Nanobody designs against a Chitinophaga DinB-like domain-containing protein

Target sequence: MLLAEGGNNSLLQGVTINENLFKESDKWFVMELLKWSERHFQFGYTPAYIPFFIERLRATAPRLDEMTVLVSEDLMEIREGGKWSVKEHIGHLSDIEILHDSRLEDLQSGHELRPGDPDNKATWAAHYNQYPINEMIYHFRQLRDNFIKRVEHFPVAVLEKKSLHPRLGQELSLADFLYFVAEHDNHHLTFIAALLRPYLP

Starting nanobody, numbered sequentially rather than by an antibody scheme: QVQLQESGGGLVQAGGSLRLSCAASGSISNIFAMGWYRQAPGKLRELVAAIRPGLPPIYADSVKGRFTISRDNAKNTVYLQMNSLKAEDTAVYYCNAKTYIGLLRDDYWGQGTQVTVSS

This is the structural model for those sequences.
């Protein structure tokens, strides 16, 4: 039961698609959202895709800013059912950026990607509900800008090197990794949007 | 820094009207949005209406068709015309202004003005 601590590893409690949920609600946000750990990926992007994925990565912080600009602070601190608040999702994006940044070194060398923390202990320990949303988004934006700068200076000679993702069991290049990061951003944006939708016009 | 001065709250019977005013002063050139929020006892502070230059006003679903936000640019003042008031509109109403300085967004709040709708 207690795998609902705001991480993707809180999973697999027998949730099935319930056709009655669709009939009882016209709103998509009451559906159970796919867990990150259940995502499957098709990799194989060439370096030609890198600029397109960079623009997705560049857009995350502005999107967070627009989604939250009219929302009161206390609304963004609500935990429903032991799940993360809006602030905790945003804080998690900052926590995981440290991992993304370190994995650029693994990709450059062709070494296996270092693993993440499936329990997201850093997110829970940070107490993100105590921080102002504007400072949290500003902090994430600074981390992401630095990550993008490092990507833009990635050595050309190693752009097609591949590293094994240990959880997925798949090899991925820098292009694939940027796609994976962009999809992770979208996962949390989707959860944030679902949390905010009942309170926005 | 931005200072906000609210006025216009009070007691009114259901079905009546009130007009709230909020004048902004100080570093107003960085303001990109102004609006009204409200908070009833035991409830969260919620958006009522917001206005951004060049964009249509935004309203909470609960007030659409009854409330109108407008702005007098010469006075740097926003107004909330509240018509057909209901008991559920009873709350403290807060004026808000939002600024950007570089990448940093800030909020400024008025002290709040009580609106009480008697049934």
């Amino acid at each position: 039961m207690l795998l609902a601590e705001g991480g993707n590893n809180s999973l697999l409690q027998g949730v099935t698609i319930n056709e009655n949920l669709f009939k009882e609600s016209d709103k998509w946000f009451v559906m159970e959202l796919l867990k990150w750990s259940e995502r499957h990926f098709q990799f194989g992007y060439t370096p030609a895709y890198i600029p397109f994925f960079i623009e997705r990565l560049r857009a995350t912080a502005p999107r967070l800013d627009e989604m939250t600009v009219l929302v009161s602070e206390d609304l963004m601190e609500i935990r429903e059912g032991g799940k993360w608040s809006v602030k905790e999702h945003i804080g998690h994006l900052s926590d995981i950026e440290i991992l993304h940044d370190s994995r650029l070194e693994d990709l450059q060398s062709g070494h296996e990607l270092r693993p993440g923390d499936p329990d997201n202990k850093a997110t829970w320990a940070a107490h993100y509900n105590q921080y102002p949303i504007n400072e949290m988004i500003y902090h994430f934006r600074q981390l992401r800008d630095n990550f993008i700068k490092r990507v833009e200076h990635f050595p050309v000679a190693v752009l097609e090197k591949k590293s094994l993702h240990p959880r997925l069991g798949q090899e991925l290049s820098l292009a694939d990794f940027l796609y994976f990061v962009a999809e992770h951003d979208n996962h949390h944006l989707t959860f944030i949007a679902a949390l905010l939708r009942p309170y926005l016009p | 820094q931005v200072q906000l001065q609210e006025s216009g709250g009070g007691l009114v019977q259901a079905g009546g009207s009130l007009r709230l005013s909020c004048a902004a002063s100080g570093s107003i050139s960085n303001i990109f949005a102004m609006g009204w929020y409200r908070q009833a006892p035991g409830k969260l502070r919620e958006l009522v209406a917001a206005i951004r230059p060049g964009l249509p006003p935004i309203y909470a679903d609960s007030v659409k068709g009854r409330f109108t936000i407008s702005r007098d640019n010469a006075k740097n003042t926003v107004y909330l015309q509240m018509n057909s008031l209901k008991a559920e509109d009873t709350a403290v109403y807060y004026c808000n202004a939002k600024t950007y300085i570089g990448l940093l967004r800030d909020d400024y709040w008025g002290q709040g003005t009580q609106v009480t709708v008697s049934s």

All structures and binding outcomes here come from computation, with nothing measured.

Design 1. Applied to the starting binder, S29D is predicted to be neutral for binding. Neither Ser29 nor Asp29, in CDR1, keeps a steady contact with the target, so the added charge probably has little to act on. The starting binder remains the incumbent, the best design so far.

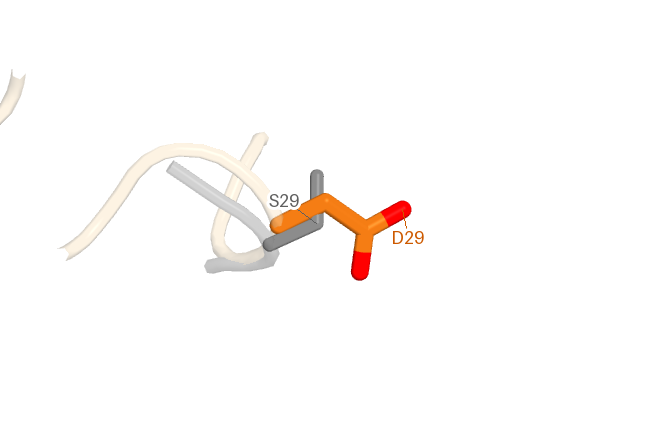
S29D, with no target residue near enough to draw; close-ups show old side chains in gray, new ones in orange and target residues in blue. Here and below, any dashes link polar atoms that lie close in one sampled model; the discussion ignores those that don't recur across predictions.

Design 2. For the binder carrying F32W/K98F/L103S, predicted association is strongly disfavored relative to the incumbent, and no reliable binding arrangement emerges. In the incumbent, CDR1 Phe32 rests against target Val69. In CDR3, Lys98 hydrogen-bonds to the Val69 backbone, and Leu103 lies against target Tyr138 and Arg141. Phenylalanine cannot donate lysine's hydrogen bond, but the three replacements cannot be judged separately. All are dropped.

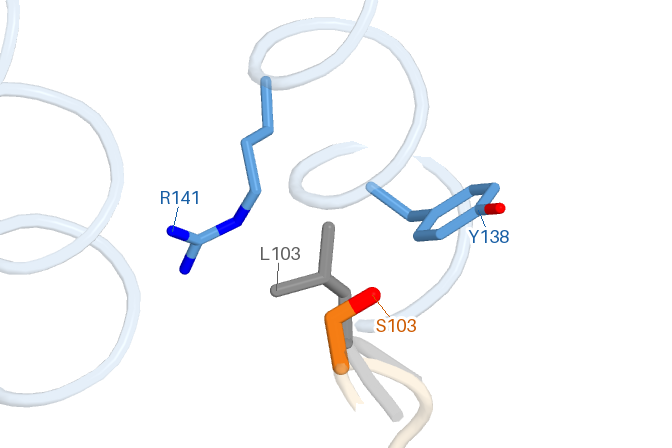
L103S overlaid on the incumbent's pose, with target Tyr138 and Arg141.

Design 3. The binder is changed by L104D. A large impairment of binding is predicted, and the complex cannot be placed with confidence. CDR3 Leu104 only grazes target Asn134 and Tyr138, so its contacts alone do not explain so large a loss. A charge may be poorly tolerated here, or leucine may support the loop's shape. Leu104 stays.

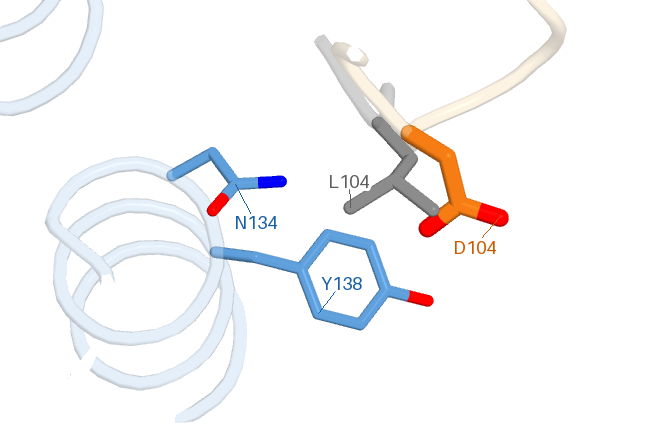
L104D overlaid on the incumbent's pose, with target Asn134 and Tyr138.

Design 4. The affinity prediction for I58V is an improvement over the incumbent. CDR2 Ile58 sits against target Leu70 and Pro201, and Val58 keeps both contacts with one carbon fewer. The smaller branched side chain may fit more easily, though the contacts show no clear cause. This design becomes the incumbent.

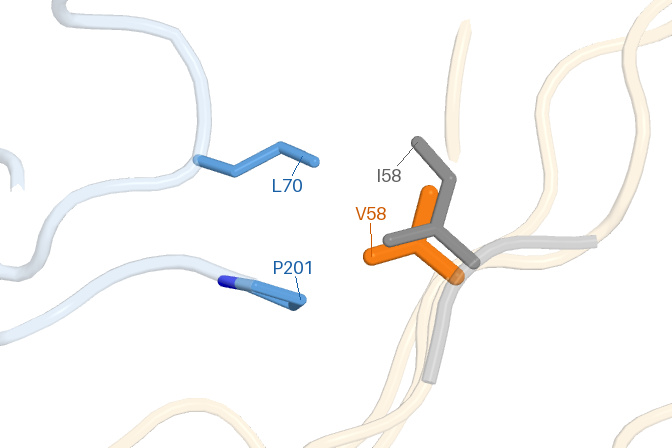
I58V with target Leu70 and Pro201.

Design 5. For this binder, F32L is expected to hinder binding severely, and the model finds no dependable pose. Phe32 covers target Val69. Leucine is also hydrophobic, which suggests that the size or flat face of the ring matters here. Phe32 is retained.

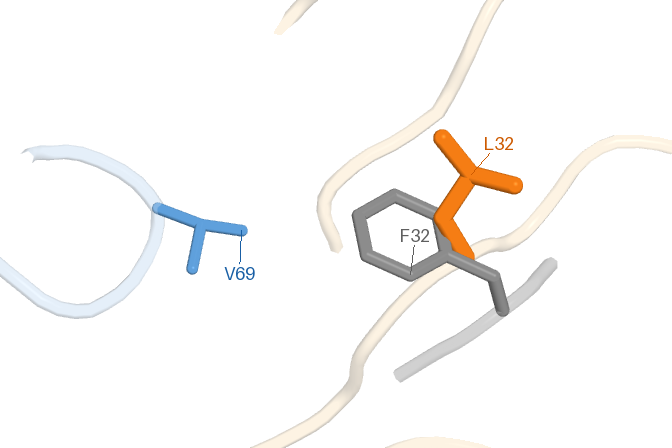
F32L with target Val69.

Design 6. Applied to the incumbent, Y59T/L103Y/R105Y is predicted to be highly detrimental, leaving the binding arrangement uncertain. CDR2 Tyr59 only brushes target Pro201, while Leu103 meets Tyr138 and Arg141. CDR3 Arg105 forms a salt bridge with target Asp65, hydrogen-bonds to Thr68, lies against Val69 and bonds to Asn134 through its own backbone. Losing its charge is a plausible cause, although this design does not isolate it. None of the three is kept.

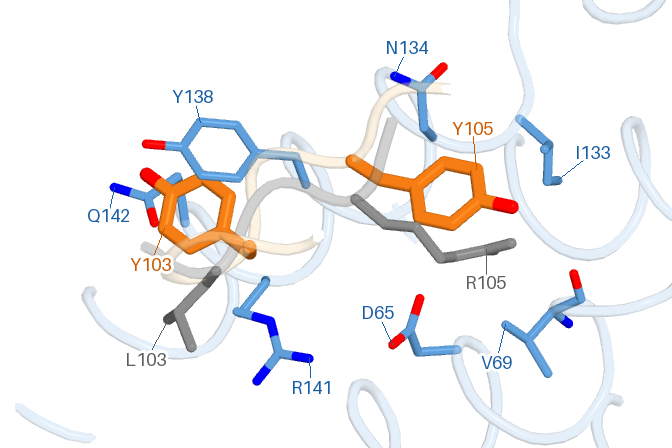
R105Y and L103Y overlaid on the incumbent's pose, with target residues including Asp65, Val69, Tyr138 and Arg141.

Design 7. For the binder carrying D106L, predicted association is favored over the incumbent. CDR3 Asp106 hydrogen-bonds to target Asn134, whereas Leu106 makes only glancing contact with it. The bond is evidently dispensable, and removing a negative charge near a partly acidic surface may outweigh its loss. The new incumbent carries I58V/D106L.

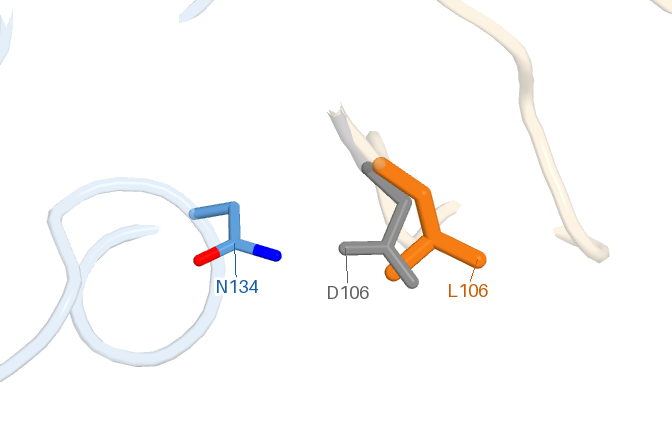
D106L with target Asn134.

Design 8. The binder is changed by Y100S. What follows in the prediction is a large impairment, with no trustworthy placement on the target. CDR3 Tyr100 lies against target Asp65 and hydrogen-bonds to it. Serine keeps a hydroxyl but probably cannot reach as far, and it lacks the ring's contact surface. Tyr100 stays.

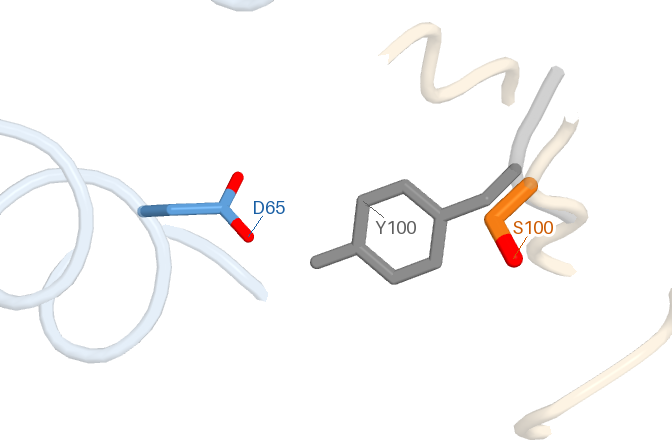
Y100S overlaid on the incumbent's pose, with target Asp65.

Design 9. The affinity prediction for L104I is a steep decline from the incumbent. Leu104 now sits against both Asn134 and Tyr138 of the target, while Ile104 keeps only the Tyr138 contact. The two side chains are isomers, so branching next to the backbone may spoil the fit or the loop's conformation. The replacement is discarded.

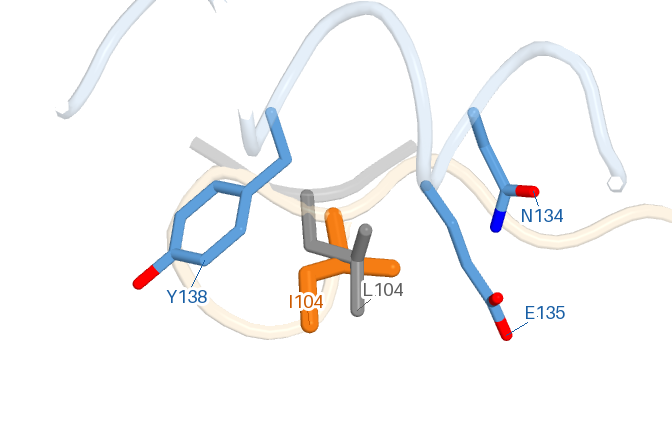
L104I with target Asn134, Glu135 and Tyr138.

Design 10. For this binder, L106I is predicted to be binding-neutral. Leucine and isoleucine both just skim target Asn134, so side-chain shape seems to matter much less here than at binder position 104. The incumbent keeps Leu106.

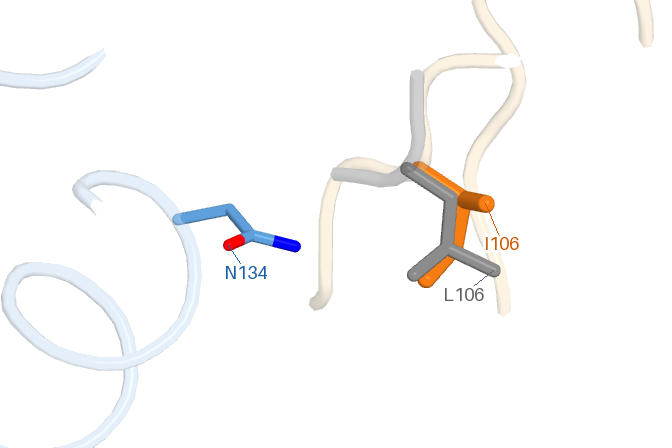
L106I with target Asn134.

Design 11. Applied to the incumbent, K98L/L104W/R105H is predicted to be very detrimental, and no convincing complex forms in the model. Leucine cannot reproduce the hydrogen bond from Lys98 to the target's Val69 backbone. Tryptophan adds bulk where Leu104 meets Asn134 and Tyr138, and histidine, shorter and mostly uncharged, is a poor substitute in the Arg105 salt bridge to target Asp65. Any of these could contribute, and all are dropped.

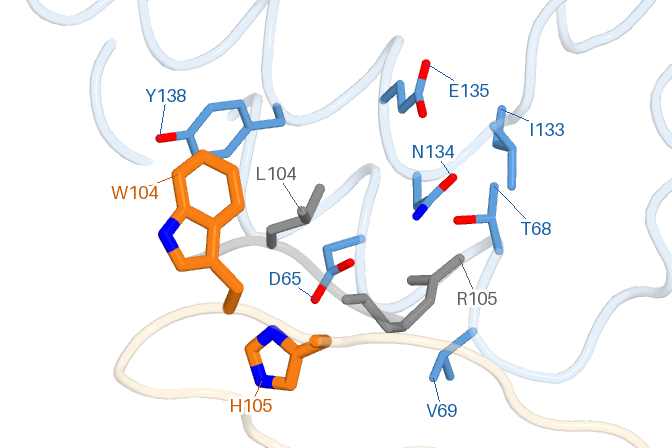
R105H and L104W overlaid on the incumbent's pose, with target residues including Asp65, Thr68, Asn134 and Tyr138.

Design 12. For the binder carrying I28T/P53T/L103D, predicted association is favored over the incumbent. Positions 28 in CDR1 and 53 in CDR2 have no steady target contact before or after. Asp103 keeps leucine's contacts with target Tyr138 and Arg141 and adds a salt bridge to Arg141, though it also comes near the like-charged Asp145. Framework Leu44 loses contact with target Ile78. The salt bridge is a likely source of the gain, but the replacements are not tested separately. All three join the incumbent.

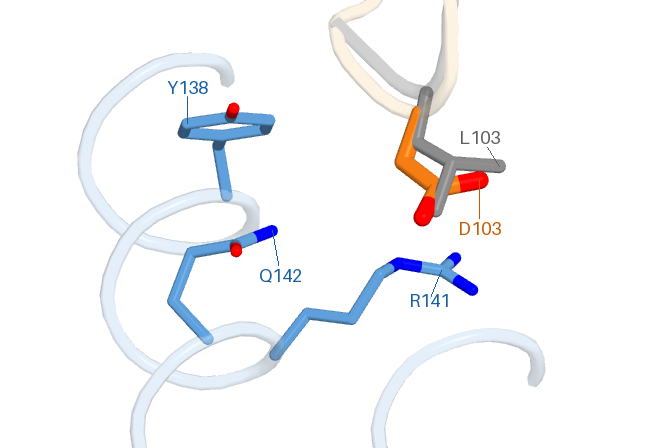
L103D with target Tyr138, Arg141 and Gln142.

Design 13. The binder is changed by R52T/K98S/R105Y. Predicted binding is greatly impaired, and the pose is unresolved. CDR2 Arg52 forms a salt bridge with target Glu66, Lys98 bonds to the Val69 backbone, and Arg105 pairs with Asp65. Removing three positive charges from beside this acidic helix probably explains the loss, though their shares are unknown. The incumbent stands.

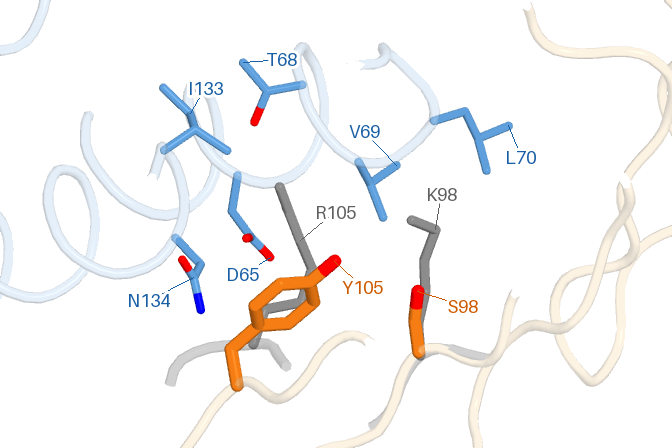
R105Y and K98S overlaid on the incumbent's pose, with target residues including Asp65, Thr68, Val69 and Leu70.

Design 14. The affinity prediction for L104N is a decline from the incumbent. Asn104 touches target Tyr138 as leucine does, but neighboring Asp103 loses its Tyr138 contact and its salt bridge to Arg141. Asp103 also leaves the vicinity of Asp145, and binder Leu44 regains target Ile78, without making up the loss. This suggests that Leu104, which is retained, helps position the loop.

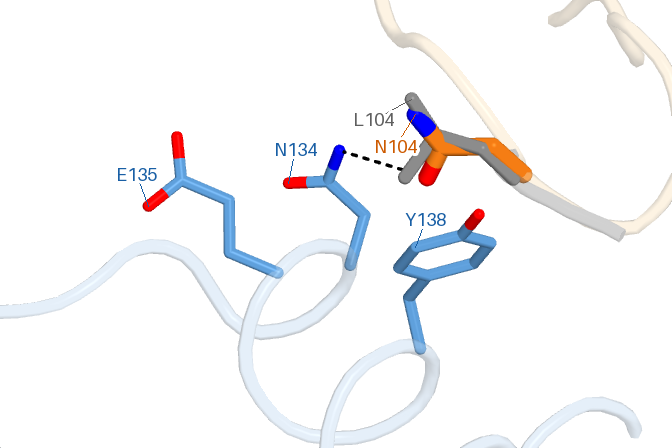
L104N with target Asn134, Glu135 and Tyr138.

Design 15. For this binder, R105M is expected to hinder binding severely, with no credible pose found. Methionine is long enough that it might still meet target Val69, but it cannot supply arginine's salt bridge to Asp65 or its side-chain hydrogen bonds. As a lone replacement, it points to the charged end of Arg105 as central to the interface. Arg105 stays.

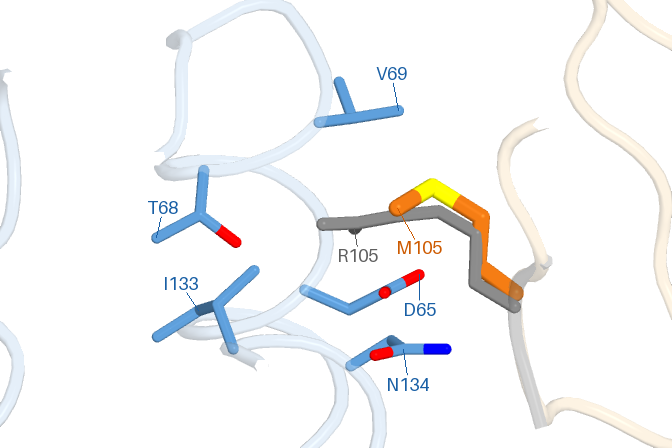
R105M overlaid on the incumbent's pose, with target Asp65, Thr68, Val69, Ile133 and Asn134.

The best overall is design 12, which carries I28T/P53T/I58V/L103D/D106L. It is predicted to bind far better than the starting nanobody, with a confidently modelled interface.

Final sequence: QVQLQESGGGLVQAGGSLRLSCAASGSTSNIFAMGWYRQAPGKLRELVAAIRTGLPPVYADSVKGRFTISRDNAKNTVYLQMNSLKAEDTAVYYCNAKTYIGDLRLDYWGQGTQVTVSS

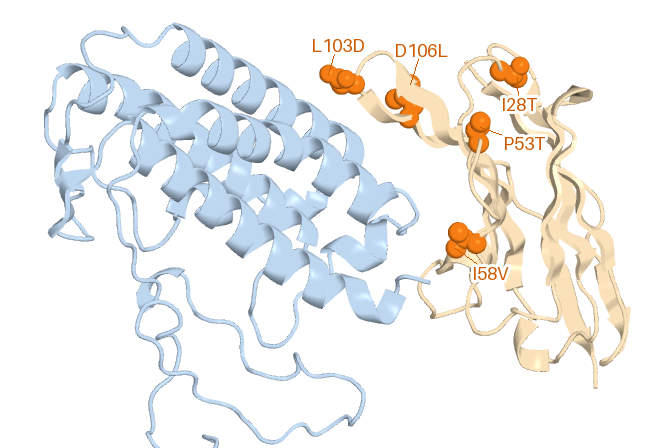
The final complex, with the target in pale blue, the binder in pale orange and side chains that differ from the start as orange spheres.

The predictions favor a binder that meets the target's Asp65 and Glu66 with positive charge and covers Val69 and Leu70 with nonpolar surface. Binder Arg105 and Tyr100 at Asp65, and Phe32 at Val69, have the clearest support. Arg52 at Glu66 and Lys98 at the Val69 backbone also look worth keeping, though they are only replaced in combination. Binder Tyr37, Leu47 and Ala50 surround target Leu70, while Leu44 and Arg45 meet the stretch from Ser72 to Leu75; none of these is varied.

Toward target Tyr138 and Arg141, the predictions favor leucine at binder position 104 and, less certainly, aspartate at 103. They prefer valine to isoleucine at 58, beside target Pro201, and an aliphatic residue to aspartate at 106. The changes to avoid are removing the charge at 105, giving up the rings at 32 and 100, and replacing Leu104, even with isoleucine.